# Designing a minibinder for a Rhodotorula A/B barrel protein

The site on this stress-response A/B barrel domain-containing protein from Rhodotorula posed a problem of mixed chemistry. Its helices and neighboring strands set acidic and basic side chains among nonpolar ones, so a binder had to cover hydrophobic surface without stranding charges away from water.

Target sequence: MPAIIHVVLLKFNDQLPADFIEGTLRPEGLKMVGKIPGLKRVELNKPLESTKARSQGWQAMLYSEMESEEALSTYIAHEVHEDFKTLFKPYVADVLAYDMEV

Starting binder, 65 residues with three helices: SRSERIIAQFYRELRALSREIAAEGGHTAGEIAEKQRALFEESVRRNGGISPAVERRLYFMAKFD

Modelled complex:
Amino acid sequence: MPAIIHVVLLKFNDQLPADFIEGTLRPEGLKMVGKIPGLKRVELNKPLESTKARSQGWQAMLYSEMESEEALSTYIAHEVHEDFKTLFKPYVADVLAYDMEV
Amino acid sequence: SRSERIIAQFYRELRALSREIAAEGGHTAGEIAEKQRALFEESVRRNGGISPAVERRLYFMAKFD
Repeated sequence: MPAIIHVVLLKFNDQLPADFIEGTLRPEGLKMVGKIPGLKRVELNKPLESTKARSQGWQAMLYSEMESEEALSTYIAHEVHEDFKTLFKPYVADVLAYDMEV
Repeated sequence: SRSERIIAQFYRELRALSREIAAEGGHTAGEIAEKQRALFEESVRRNGGISPAVERRLYFMAKFD
């Protein structure tokens, strides 16, 4: 069964609260699994410290696995995903989204 | 502020679009992205005189994640 890997990289403005990525975004992102049909896995964290110089200033990665393109479409429009986005919406300065088939 | 109102309104419009898409069903991710971009372009056109920073903020809000 094909799977879609959906990756989002985030840069934030200077209003991001301390520890927000690990303390709020990661736990809330992980909770989406089981609430959105076809969303199989979520990972979210800051760059690996030893290699972060290569990250070009990107401050967080949201990694997700969808079971199909239909699951990706469902995720994009889902209220649970929209609620999750409200947590970081005030702080977003840049976004890169990348989807690949596996 | 005006910028905050524009951003808040755009967010509400994106949420409404997502509800419409979910209710209709059958959209591809590419079609959803096109609708989101069209909404962004309309917001920029409607709200003349916005700064490049605000425009970038609206643009990134319209990219799906």

Every complex was modeled and every binding outcome was predicted from those models, not measured. Each round altered the incumbent, the best design up to that point.

## Round 1: R15K

R15K likely disfavored complex formation, by a large computed margin. In the binder's first helix, R15 had formed salt bridges with target E79 and D83 and rested against E82. The lysine variant could not be placed reliably and was dropped. Since the charge was conserved, arginine's reach and forked guanidinium group probably mattered.

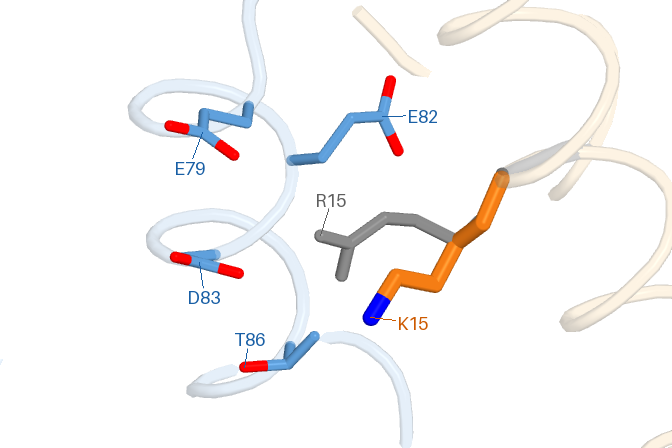
R15K beside target E79, E82, D83 and T86, with the old side chain gray, the new one orange and target residues blue. The close-ups each come from a single predicted structure, whose polar contacts are dashed; the text follows the consensus of the predictions, so the two can differ.

## Round 2: R15M+R57Y

Incorporating R15M+R57Y was predicted to reduce affinity sharply. Methionine could not reproduce the salt bridges of R15, while tyrosine replaced a third-helix arginine that had touched target P90 and hydrogen-bonded to the K89 backbone. No trustworthy arrangement emerged, and neither substitution could be blamed alone. The starting design stayed.

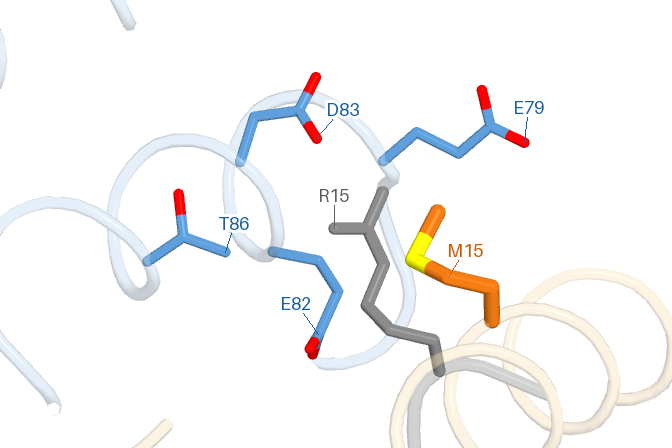
R15M near target E79, E82, D83 and T86.

## Round 3: A29W

Next came A29W, which greatly worsened modeled binding. In the binder's second helix, A29 had lain against target L72, its backbone hydrogen-bonded to S73. The variant was set aside with its placement uncertain, plausibly because an indole ring was too bulky for so close an approach.

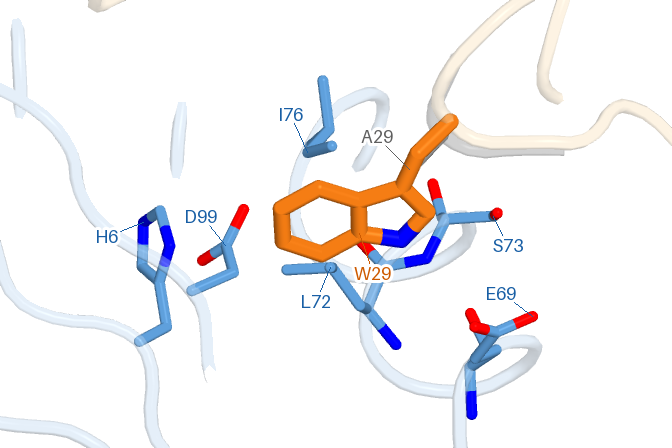
A29W laid onto the earlier design's pose, near target E69, L72, S73 and I76.

## Round 4: A29P

A29P likely favored complex formation in the models and entered the incumbent. Proline kept the contact with target L72 and added E69, although the hydrogen bond to S73 disappeared, as did a contact between binder F60 and target V95. Its compact ring may have fitted where tryptophan could not, while stiffening the start of the helix.

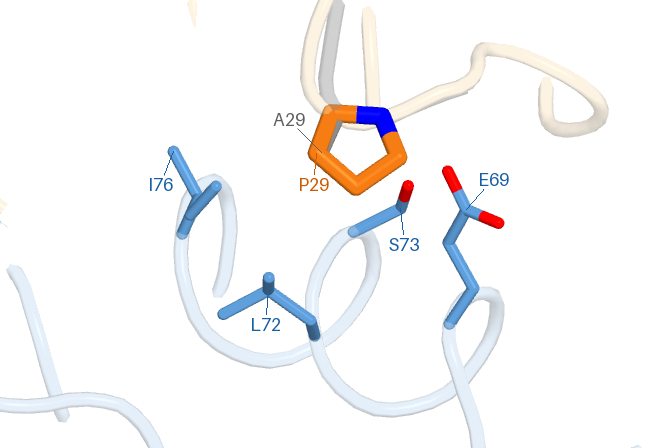
A29P with target E69, L72, S73 and I76.

## Round 5: Y11D

Incorporating Y11D boosted predicted affinity, and the substitution was kept. In the binder's first helix, tyrosine had leaned on target T86 and K89, whereas aspartate formed a salt bridge with K89. Pairing the lysine's charge was apparently worth more than covering it with a ring.

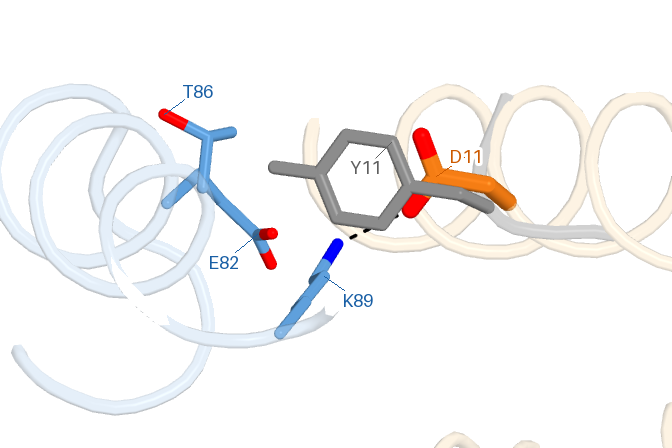
Y11D beside target E82, T86 and K89.

## Round 6: S18M

S18M tended to leave modeled binding alone, and the incumbent stood. The first-helix serine had touched target A77 and E82 and hydrogen-bonded to the latter. Methionine kept both neighbors and reached I76 but gave up the bond, perhaps an even trade. Elsewhere, binder F64 lost contact with target L10.

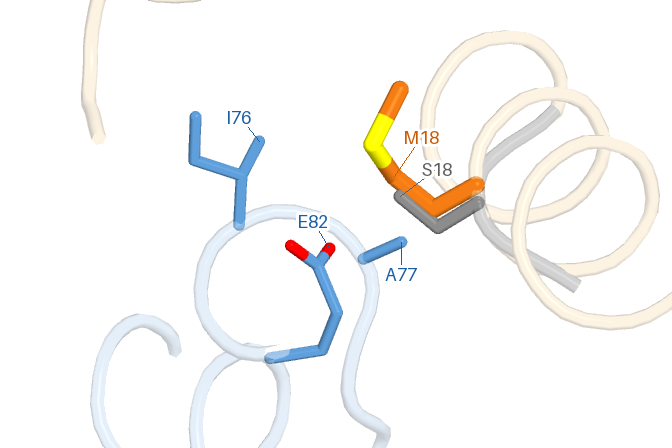
S18M with target I76, A77 and E82.

## Round 7: Q36V+R57Y

Q36V+R57Y was computed to disfavor complex formation strongly and was discarded. Binder Q36, in the second helix, had only grazed target I76, and valine made no lasting contact. Binder R57 had brushed target P90, while tyrosine brushed K89. Such marginal contacts did not explain the loss or reveal which substitution caused it.

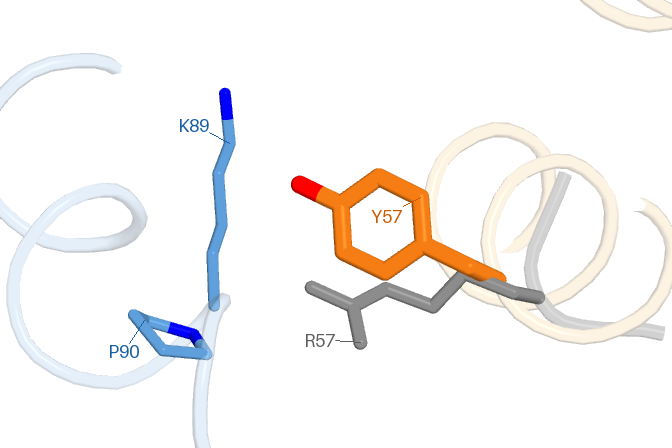
R57Y near target K89 and P90.

## Round 8: F60L

Incorporating F60L was predicted to boost affinity, giving a new incumbent. In the binder's third helix, phenylalanine had spanned target strand residues A93, D94 and, in this comparison, V95. Leucine touched only D94, and binder F64 lost its contact with target L10. A smaller side chain may have settled more easily against the strand, but the contacts alone did not account for the gain.

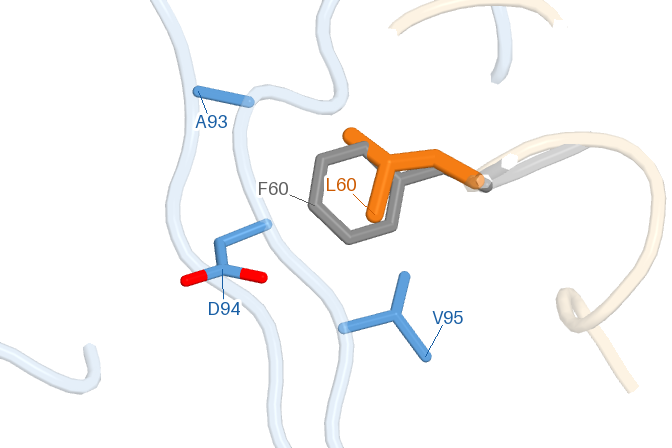
F60L beside target A93, D94 and V95.

## Round 9: F64Y

Next was F64Y, which left predicted binding about the same and was not adopted. In the binder's tail, F64 had nestled among target K85, F88, K89, V92 and V95, its backbone hydrogen-bonded to K85. Tyrosine instead met H6 and I76 and hydrogen-bonded to D99. Binder D65 gained contacts with target V8 and K85 and a backbone hydrogen bond to Y75, suggesting a different tail arrangement of similar worth.

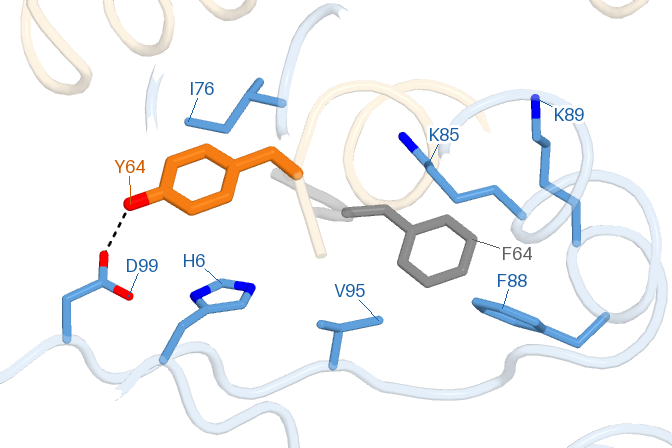
F64Y among target H6, I76, K85, F88, K89, V95 and D99.

## Round 10: F64I+D65T

F64I+D65T likely favored complex formation in the models, and both were carried forward. Isoleucine retained phenylalanine's contacts except target K89. Threonine preserved the backbone hydrogen bonds to target H6 and H81 but not the contact with I76, and binder R57 lost its bond to the K89 backbone. A better aliphatic fit or the removal of a negative charge could have helped, but neither was tested separately.

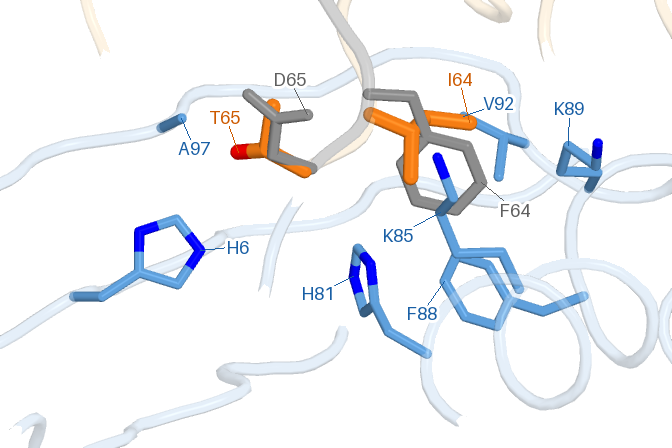
F64I+D65T with target H6, H81, K85, F88, K89 and V92.

## Round 11: R56G+I64E

Incorporating R56G+I64E reduced predicted affinity, so the incumbent held. In the binder's third helix, R56 had formed a salt bridge with target D94 and a hydrogen bond to the A93 backbone, and glycine offered neither. Glutamate still touched target V92 and V95 but lost F88 and K85, including the backbone bond. The missing bonds, a loosened helix or a charge in nonpolar surroundings could each have contributed.

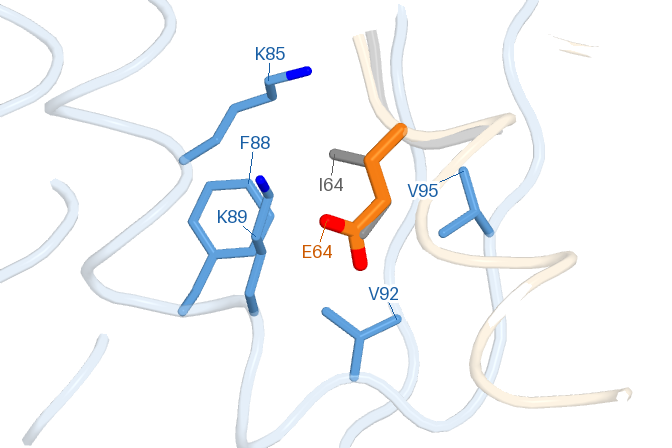
I64E among target K85, F88, K89, V92 and V95.

## Round 12: Q9R+S18M

Q9R+S18M tended to leave computed binding alone and was not retained. Neither glutamine nor arginine at binder position 9, in the first helix, engaged the target consistently. Methionine again exchanged the hydrogen bond to target E82 for contact with I76. Elsewhere, binder R57 bonded to the target's K89 backbone, binder T65 reached I76, and binder K63 left V95.

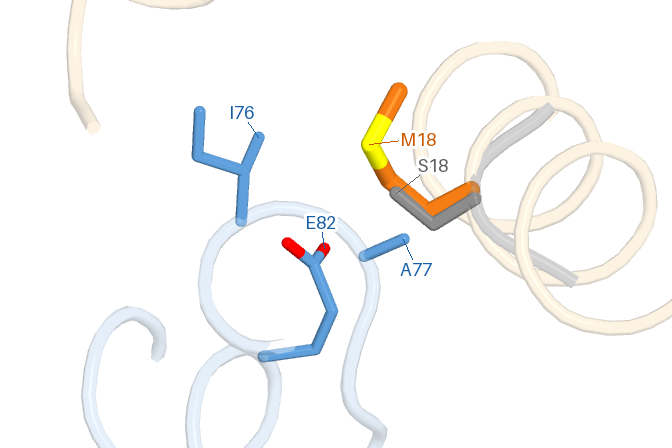
S18M beside target I76, A77 and E82.

## Round 13: A22S

A22S likely left modeled complex formation unaffected, and alanine stayed. This first-helix residue had scarcely reached target A77, whereas serine hydrogen-bonded to the A77 backbone. The new bond may only have repaid the cost of taking the hydroxyl out of water.

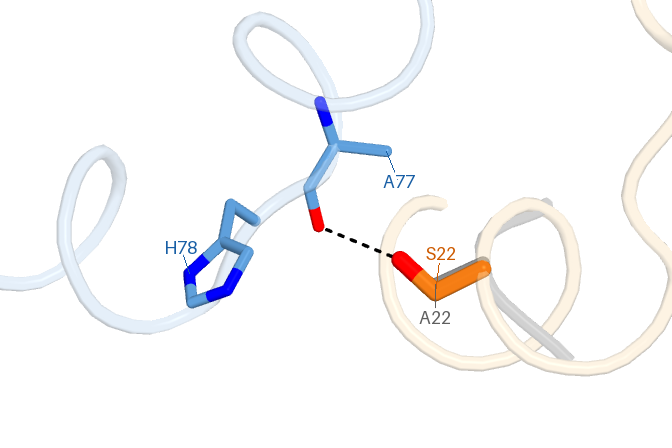
A22S near target A77 and H78.

## Round 14: I21E

Incorporating I21E was not expected to alter affinity appreciably, and the incumbent remained. The first-helix isoleucine had rested on target A77, which glutamate only skimmed, while binder P29 gained contact with target S73. The position seemed peripheral enough to tolerate a charge.

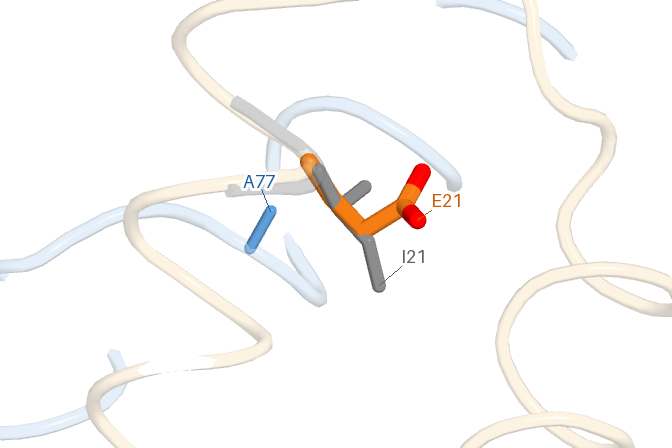
I21E beside target A77.

## Round 15: R57W

Then came R57W, which made little difference to predicted binding and was not kept. Arginine had lightly touched target K89 and P90, and tryptophan grazed only K89. Binder M61 gained contacts with target K89 and V92, and binder T65 with I76. This tolerance suggested that aromatic bulk at position 57 did not by itself explain rounds 2 and 7, although tyrosine was never tested alone.

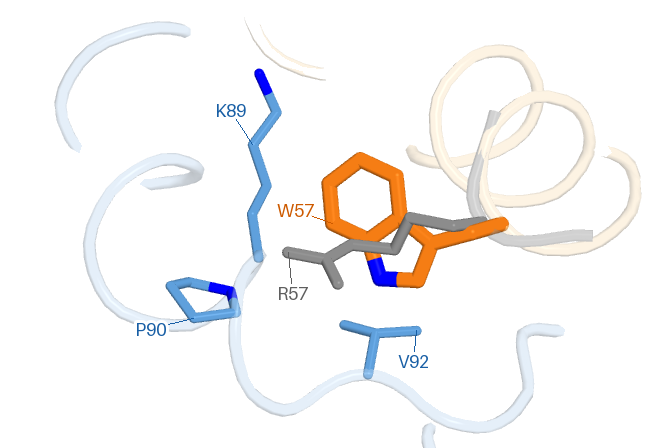
R57W near target K89, P90 and V92.

## Round 16: S18M

S18M likely left complex formation unaffected in this modeled background too, so serine was retained. Methionine once more added target I76 to its contacts with A77 and E82 at the expense of the hydrogen bond, and binder T65 also reached I76. Extra packing and lost polar bonding again appeared to cancel.

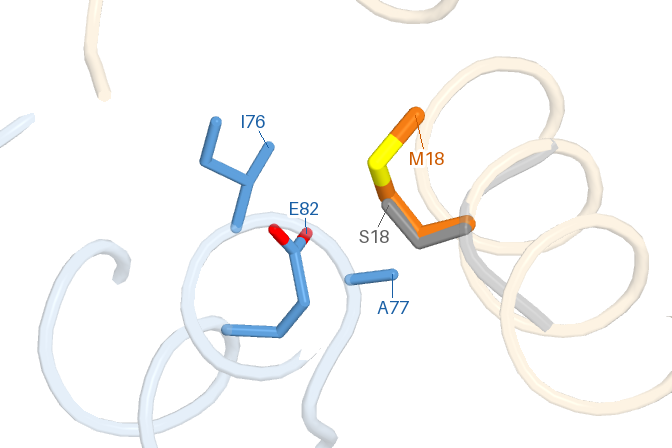
S18M with target I76, A77 and E82.

## The final design and what the target wanted

The best design of the series carried Y11D+A29P+F60L+F64I+D65T. Its predicted binding ranked far above that of the start, and its interface was modeled with confidence.

Final sequence: SRSERIIAQFDRELRALSREIAAEGGHTPGEIAEKQRALFEESVRRNGGISPAVERRLYLMAKIT

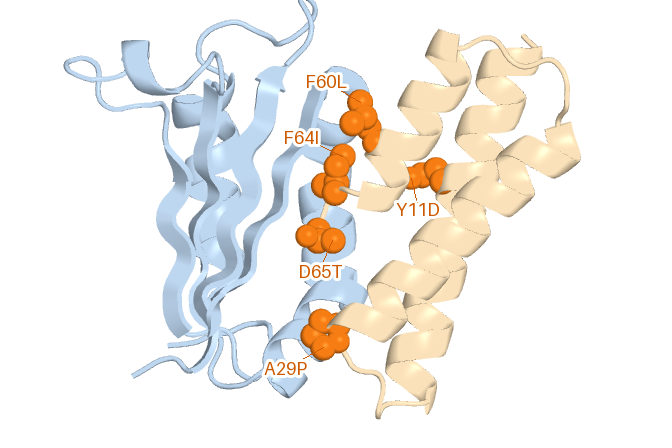
The whole final complex, with the target pale blue, the binder pale orange and side chains that differ from the start as orange spheres.

Along the binder's first helix, the predictions favored complementary charges: arginine at 15 for target E79 and D83, and aspartate at 11 for target K89. Binder R19 and R56 also formed salt bridges, with target E79 and D94 respectively, though neither was tested alone.

For packing, the predictions favored side chains of modest size: proline at binder position 29 against target E69 and L72, and leucine at 60, which lay along V92, A93 and D94 in the final model. In the tail they favored I64 and T65 as a pair, with isoleucine against target F88, V92 and V95 and the binder backbone bonded to K85, H6 and H81.

Binder positions 9, 18, 21 and 22 tolerated the substitutions tried, and 57 tolerated tryptophan, all without predicted gain. The changes to avoid were lysine at 15, tryptophan at 29, and the pairs R15M+R57Y, Q36V+R57Y and R56G+I64E.